Mutating a helical minibinder against Protein beta

The target is Protein beta from Pseudomonadota, possibly just one domain of it.

Target sequence: MRALDEVNYIPLLSLRPAEMQALEELPERDKDLLLPFFQLGPWTTAHHLSSALTRMEESYGDRPCFVTLAEPDQNGGDRPVHQQLAALRNPENGYDAWCKFIENQSNFIPAVQLHTPTQLNTQVSRLHSLGRGLIVSVEQAGFAGLTALAQIIGTLTDAGSGVVFLLDFGKIRDANAVEGRALDLSQQVLQVAPQSFISISASSFPDSFGTCTGQEIYERVAFNNAASKAGTRLIYSDRGSARAERQLGGGGPPIPRIDYPLRGEWKFFRSEDGEDRIAAYIEQAQDVIRSSDWDADLRIWGTQMIERTALGDHSAIVSPKRSTAARINIHLHRQLFYGNPDAMYDTDDEWSD

Starting binder sequence: DREEIIEEFKERLEKIVERLSEKFKHKSPKYYKDEFFDSVIKFVRWYIRKIRRRFRRDDDDDEKDLIFELYEYAYKVVKKVLKKLFKR

The predicted pose of the binder on its target:
């Protein structure tokens, strides 16, 4: 079981190609320090859940990680993987199918399924007995019932021992939407589950950009403000600069863009059109390096992809997927070392003459 | 001196790119492209670190302009060499 009092970042990550590549390409030290919360769903067009599990292992190894079931896709097909996931949501006998699935995956720290309250006690008791910990993820619609839920969980888990309550605010457009409410909810949970940990999660990466060349990371601002007033340790969470909601439908490829995460904001580098996509990504990468924000000392996969693109390697960033993967990779790294920024530069990059 | 820094960079970069070109001269571009770019990037990063010890504080804009100029020059040299290697 991970030492939850040492965990400083729980990113919510989906089984999407850009997110899994960004995670896979993090330094091994980052993966040892990070505690991702995987939203388990189908891997692309694969027919079986085992493909998603294989991709998780390829990206993160056998390290302990939080796992929940992603929301079903509204355009969900009838592939075997959809039936497998639906079976794991079956509430029968205290979510027996989910509990068995978790028991068979020794590195998974389970999310508690909340849809059928009459099955809650049996599920929580069984999962808690594994000694791996629990995560209880509650979205805004569930906040009104949070204290009652935390009391039940607390009773079943020795006052919340080994439990993370993740308060998921979802998509936000400013930090004020989160700060006061997060603090209030955290206090309510800790009153009835005092041995538990609180994680605050939100996401503000924009859907559209207009003339905007950058944006603050509102979830980090909100978290910092709440944590400064909390009187107890809170754990930062977000979606790694990925968007929370899958975009349904959509035209052809978006206009090329490279996004460069800083400690407290994202910078956006866009073409005016997408006529020559290769040239556009090269120019954008060169603009990133030209910008006053470029940090030549930050040597991780995402910044290397920007450098290779700027040098004319059109196999580095040539698509929205690769651009998004580079953004998420840099974002995960910077937020992981937010409170210890000197450690961010402890990477290997040797040249001998 | 800025001009001395740039001239040293150009000379060393061209030697490195020639050496890499010769190493990969008769090989499929698909298999050595990553190694080629990784080597160039490692050199550029190393050189930037080296020149930072020569810079005094107080002129971060001049340093950043120089760093970008080094990358821009590297792009031009790499583009020229790869054009030869992939077009022969």
């Amino acid at each position: 079981m991970r030492a939850l009092d040492e965990v400083n970042y729980i990113p919510l990550l989906s089984l999407r190609p850009a997110e899994m590549q960004a995670l896979e390409e993090l330094p091994e030290r980052d993966k040892d320090l990070l505690l991702p919360f995987f939203q388990l769903g189908p891997w692309t067009t694969a027919h079986h859940l085992s493909s998603a599990l294989t991709r998780m292992e390829e990206s993160y190894g056998d390290r302990p990680c939080f796992v929940t079931l992603a929301e079903p896709d509204q355009n969900g097909g009838d592939r075997p993987v959809h039936q497998q996931l639906a079976a794991l949501r079956n509430p029968e006998n205290g979510y027996d199918a989910w509990c068995k699935f978790i028991e068979n995956q020794s590195n998974f720290i389970p999310a508690v399924q909340l849809h059928t309250p009459t099955q809650l006690n049996t599920q929580v008791s069984r999962l808690h007995s594994l000694g791996r910990g629990l995560i209880v993820s509650v979205e805004q619609a569930g906040f009104a019932g949070l204290t009652a839920l935390a009391q039940i969980i607390g009773t079943l888990t020795d006052a919340g021992s080994g439990v993370v309550f993740l308060l998921d605010f979802g998509k936000i457009r400013d930090a004020n939407a989160v700060e006061g409410r997060a603090l209030d909810l955290s206090q309510q949970v800790l009153q009835v589950a005092p041995q538990s940990f609180i994680s605050i999660s939100a996401s503000s990466f924009p859907d559209s950009f207009g003339t905007c060349t950058g944006q603050e990371i509102y979830e980090r601002v909100a978290f910092n403000n709440a944590a400064s007033k909390a009187g107890t340790r809170l754990i930062y969470s977000d979606r790694g600069s990925a968007r929370a909601e899958r975009q349904l439908g959509g035209g052809g490829p978006p206009i090329p863009r490279i996004d460069y995460p800083l400690r407290g904001e994202w910078k956006f580098f866009r073409s005016e059109d997408g006529e020559d996509r290769i040239a556009a990504y090269i120019e954008q990468a060169q603009d990133v390096i030209r910008s006053s924000d470029w940090d030549a000392d930050l040597r991780i996969w995402g910044t290397q992809m920007i450098e290779r693109t700027a040098l004319g390697d059109h196999s580095a960033i040539v698509s929205p997927k690769r651009s998004t993967a580079a953004r998420i990779n840099i974002h995960l790294h910077r937020q992981l070392f937010y409170g210890n920024p000197d450690a961010m530069y402890d990477t290997d990059d040797e040249w001998s003459d | 001196d800025r001009e001395e820094i740039i001239e040293e960079f150009k000379e060393r970069l061209e030697k490195i790119v020639e050496r890499l070109s010769e190493k990969f001269k008769h090989k499929s571009p698909k298999y050595y492209k990553d190694e080629f770019f990784d080597s160039v990037i490692k050199f550029v990063r190393w050189y930037i670190r080296k020149i930072r010890r020569r810079f005094r504080r107080d002129d971060d804009d001049d340093e950043k302009d120089l760093i970008f100029e080094l990358y821009e020059y590297a792009y031009k040299v790499v583009k020229k060499v790869l054009k030869k290697l992939f077009k022969r």

Every structure and binding effect here comes from prediction, so treat each as a plausible guess that has not been measured.

The first design is R45H/Y75F. Binder R45, on helix 2, forms salt bridges with target E307 and D349 but lies beside positive R299, while binder Y75, on helix 3, touches target I282, L311 and G312. For this pair, predicted binding is higher, making it the incumbent, the design that later mutations build on. H45 hydrogen bonds to target E307 and the A296 backbone, F75 settles against target Q286, I289, A310 and L311, and binder Y71 gains a hydrogen bond to target W294. Less charge repulsion and better packing could both contribute.

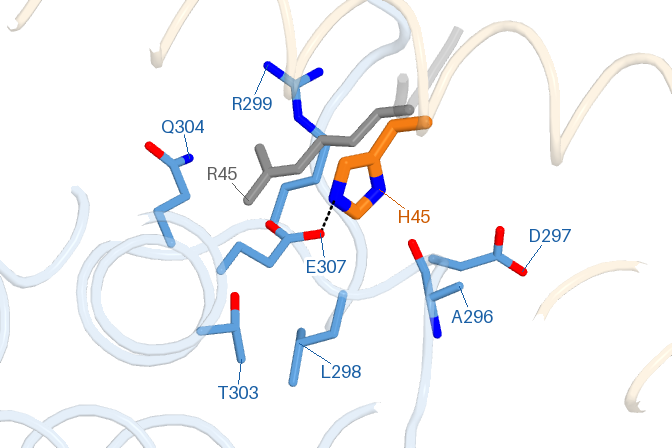
R45H near target A296, R299 and E307, with the old side chain gray, the new one orange and target residues blue. The close-ups each come from a single predicted structure, whose polar contacts are dashed; the description keeps to bonds found in a majority of the models.

In I16F/L82D, binder I16 on helix 1 starts against target W351, and L82 on helix 3 against target G312. This form is predicted to grip the target less tightly, so the incumbent stays. F16 finds no stable contact and D82 only grazes G312, suggesting that neither replaces the aliphatic packing it removes.

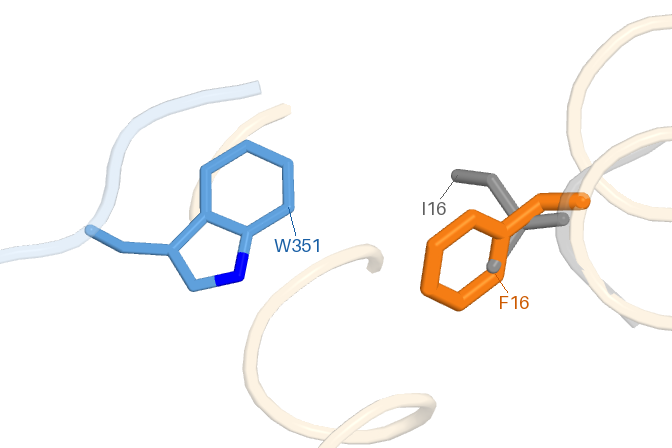
I16F beside target W351.

K64R/A74D/L82Q changes helix 3, where K64 hydrogen bonds to the target S292 backbone, A74 grazes target L311 and L82 meets target G312. The binder is now expected to bind less readily, and the design is dropped. Q82 hydrogen bonds to the G312 backbone, but R64 loses S292, and D74 puts a charge near a hydrophobic side chain. Either could outweigh the new bond.

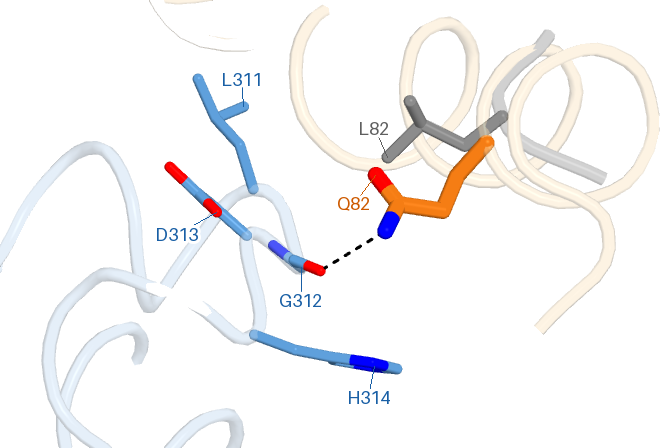
L82Q with target L311, G312, D313 and H314.

H45R/R52K replaces the histidine bonded to target A296 and E307, along with a helix 2 arginine paired with target D297. When these are introduced, the modelled complex is weaker, and the incumbent stands. K52 keeps the salt bridge. R45 pairs with E307 but loses A296 and returns a positive charge beside target R299, which seems the likelier problem.

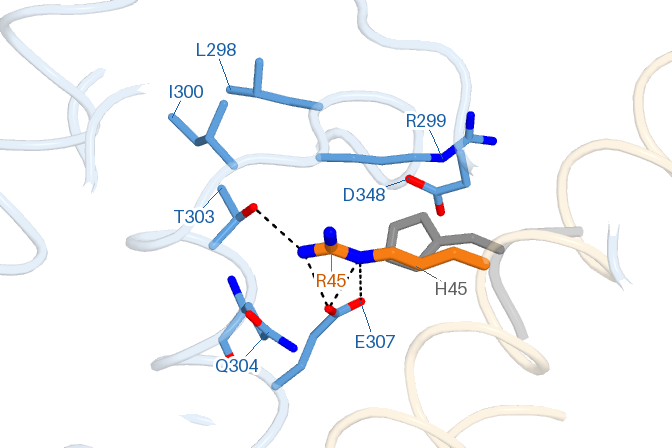
H45R among target R299, T303 and E307.

R49K/R88W alters helix 2 residue R49, which only brushes target D349, and terminal R88, which has no stable contact. Computed binding is higher, and both mutations carry forward. K49 has no steady partner here, while W88 lies against target D313 and H314, plausibly extending the interface. Binder D38 also switches its salt bridge from target R308 to R299.

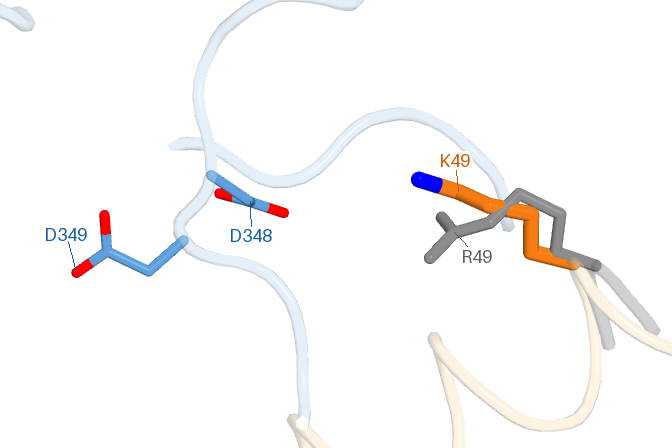
R49K near target D348 and D349.

K10E/E14D/I16L sits on helix 1, where K10 and E14 make no lasting contact and I16 touches target W351. This form is predicted to grip about as tightly as the incumbent and is not adopted. L16 still meets W351 and the other two remain unengaged, consistent with little change.

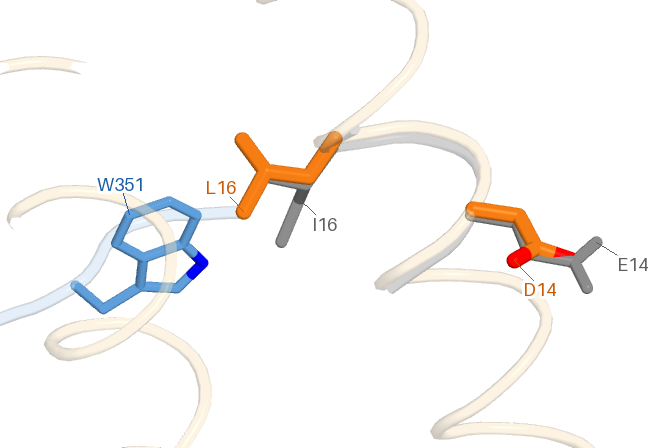
I16L and E14D, shown with target W351.

F68Y/E72K changes two helix 3 residues facing target R290: F68 rests against it and E72 forms a salt bridge with it. The binder is now predicted to bind more readily and becomes the incumbent. K72 gives up the bridge, but Y68 reaches target I289 as well as R290, and binder Y71 gains contact with target E307. The broader aromatic packing may more than repay the lost charge pair.

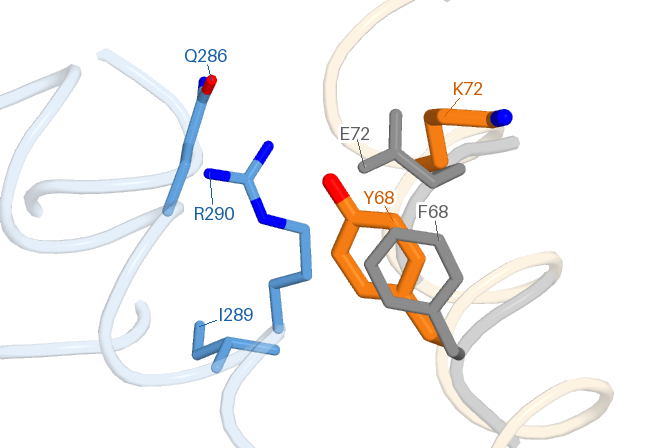
F68Y and E72K by target Q286, I289 and R290.

In F37Y/R52Y, helix 2 residue F37 starts against target R308, L311 and D313, and R52 pairs with target D297. With both tyrosines introduced, the predicted complex is far weaker, and the design is discarded. The binder cannot be placed reliably, so there are no new contacts to interpret. A poorly accommodated hydroxyl at 37 and a missing charge at 52 are both possibilities.

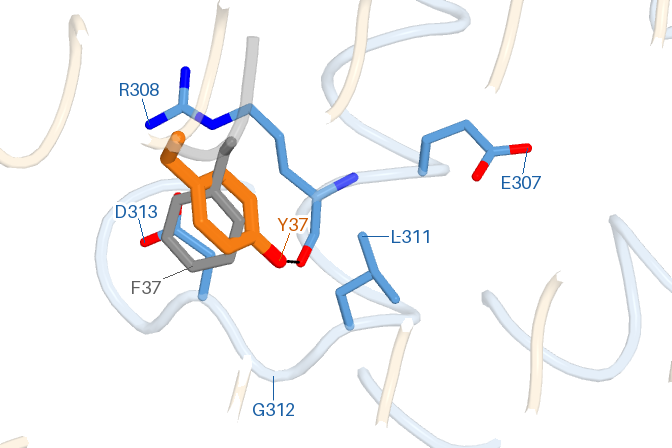
F37Y with target R308, L311 and D313.

I16L/D38N revisits the contact with target W351 and neutralizes a helix 2 aspartate paired with target R299. For this combination, predicted binding is higher, and both are kept. L16 holds on to W351, while N38 only skims target R308. I16L made little apparent difference in its earlier combination, which hints at D38N, but the contacts do not explain the gain.

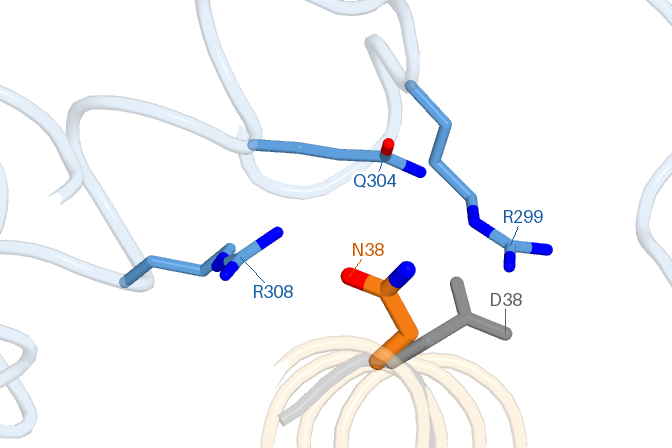
D38N near target R299, Q304 and R308.

K30Q/I41V lies on helix 2, where K30 has no regular partner and I41 nestles against target E307, R308 and L311. This form is expected to hold the target less tightly and is set aside. Of those neighbors V41 keeps only E307, so valine may be too short to fill the site.

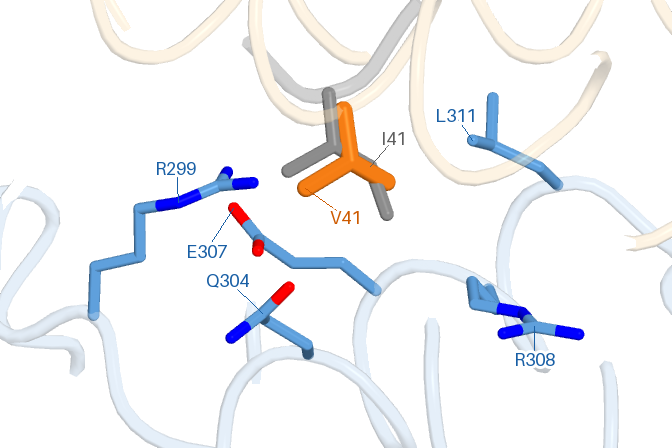
I41V among target E307, R308 and L311.

L16I/L82F replaces the leucines touching target W351 and G312, respectively. In the prediction, the binder now binds less readily, so both leucines stay. I16 still reaches W351, but F82 makes no consistent contact, and a salt bridge that the incumbent has between binder K49 and target D348 disappears. A rigid ring may fit poorly at 82.

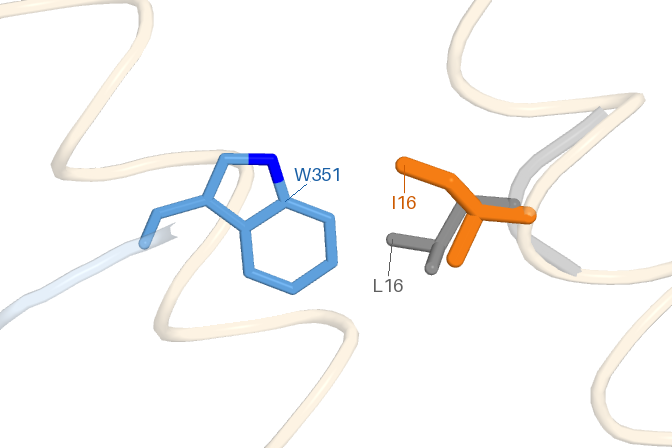
L16I beside target W351.

H45A/K49I changes the histidine bonded to target A296 and E307 and the lysine paired with target D348. When these go in, the computed complex is far weaker, and neither is kept. A45 touches only target R299, I49 brushes target D297, and binder Y68 and Y71 lose target I289 and W294, respectively. Removing polar anchors on helix 2 seems to loosen helix 3 too.

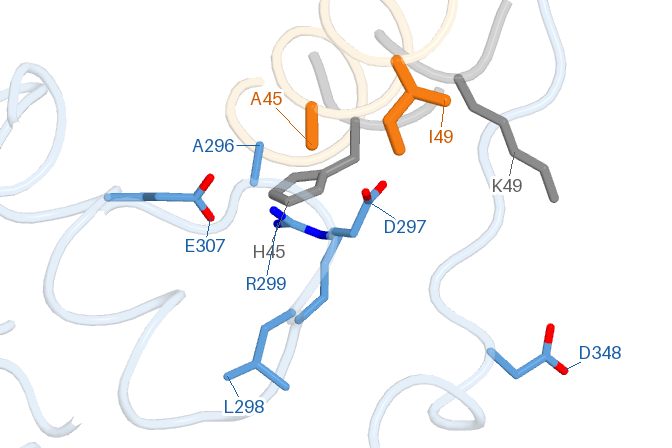
H45A and K49I with target A296, D297, R299, E307 and D348.

In R12A/F37M, helix 1 residue R12 starts paired with target D353, and F37 against target R308, L311 and D313. Predicted binding is lower, leaving the incumbent in place. A12 loses the salt bridge, M37 loses D313, and binder V40 comes off L311. The cost could lie with the missing charge, the missing ring or both.

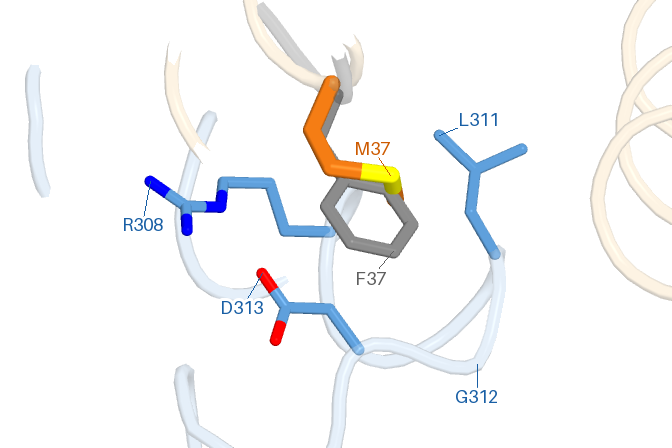
F37M near target R308, L311 and D313.

S21A/K30Q/I41V adds a mutation at S21, a helix 1 residue without stable contacts, to the earlier pair, so only I41 starts against the target. This form is modelled as gripping less tightly than the incumbent and is dropped. V41 again loses target R308 and L311. That supports the size explanation, although K30Q is present both times.

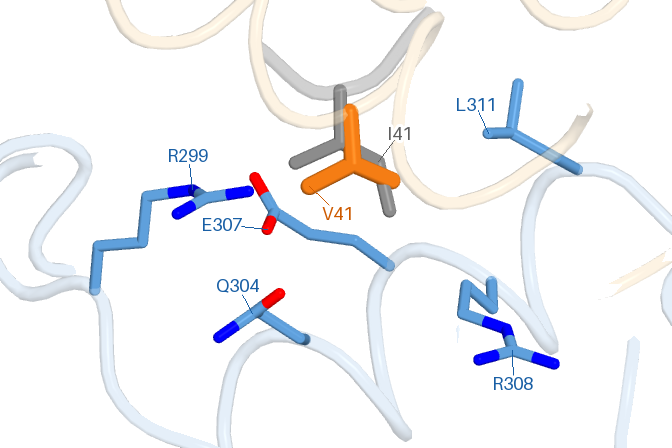
I41V with target Q304, E307, R308 and L311.

K33R/S39T/R52K runs along helix 2, where K33 hydrogen bonds to target S315, S39 grazes target W351 and R52 pairs with target D297. The binder is now expected to bind more readily, and all three are kept. R33 lies against target D313 and S315, T39 has no lasting contact, and K52 preserves its bridge, though binder K49 loses target D348. Arginine's reach toward acidic D313 may help, but no design isolates it.

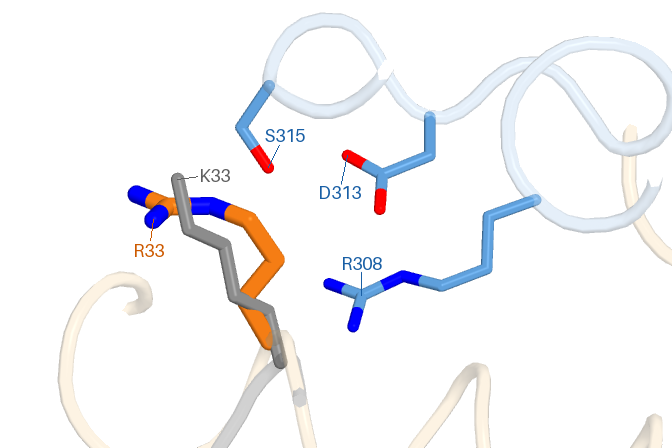
K33R by target R308, D313 and S315.

D61E/V78T changes helix 3, where D61 has no steady partner and V78 touches target L311. With these introduced, the predicted complex is weaker, and the incumbent stays. E61 remains unengaged and T78 still meets L311, so the contacts alone show no cause. A hydroxyl against that hydrophobic side chain is a plausible penalty.

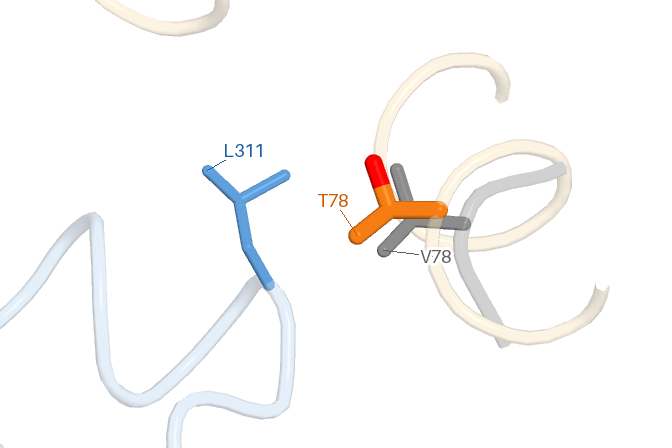
V78T beside target L311.

The best design overall carries I16L/K33R/D38N/S39T/R45H/R49K/R52K/F68Y/E72K/Y75F/R88W. It is predicted to bind far better than the start, with a confidently modelled interface.

Final binder sequence: DREEIIEEFKERLEKLVERLSEKFKHKSPKYYRDEFFNTVIKFVHWYIKKIKRRFRRDDDDDEKDLIYELYKYAFKVVKKVLKKLFKW

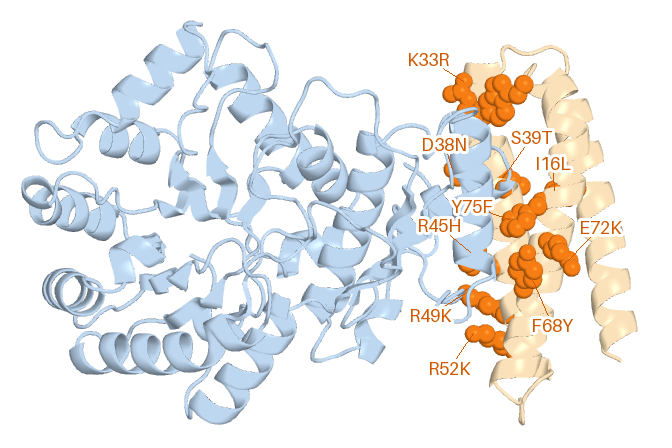
The whole final complex, with the target pale blue, the binder pale orange and side chains that differ from the start as orange spheres.

The predictions favor a hydrophobic face on helices 2 and 3 surrounding target L311, built from binder F37, V40, I41, F75 and V78, with L82 against target G312. Next to it, binder Y68 and Y71 cover target I289, and Y71 hydrogen bonds to target W294 and E307. At the edge, large side chains such as binder R33 and W88 suit the target loop from D313 to S315.

For polar contacts, they favor histidine at binder position 45 to link target A296 and E307, a positive residue at 52 for target D297, and lysine at 64 for the target S292 backbone. Salt bridges are not all essential, since those from binder positions 38 and 72 vanish in designs with better predicted binding.

Because the mutations come in groups, the cautions are inferences. The predictions disfavor arginine or alanine at binder position 45, a shorter side chain at 41, tyrosine or methionine at 37, polar residues at 74 and 78, and a polar or aromatic replacement for L82.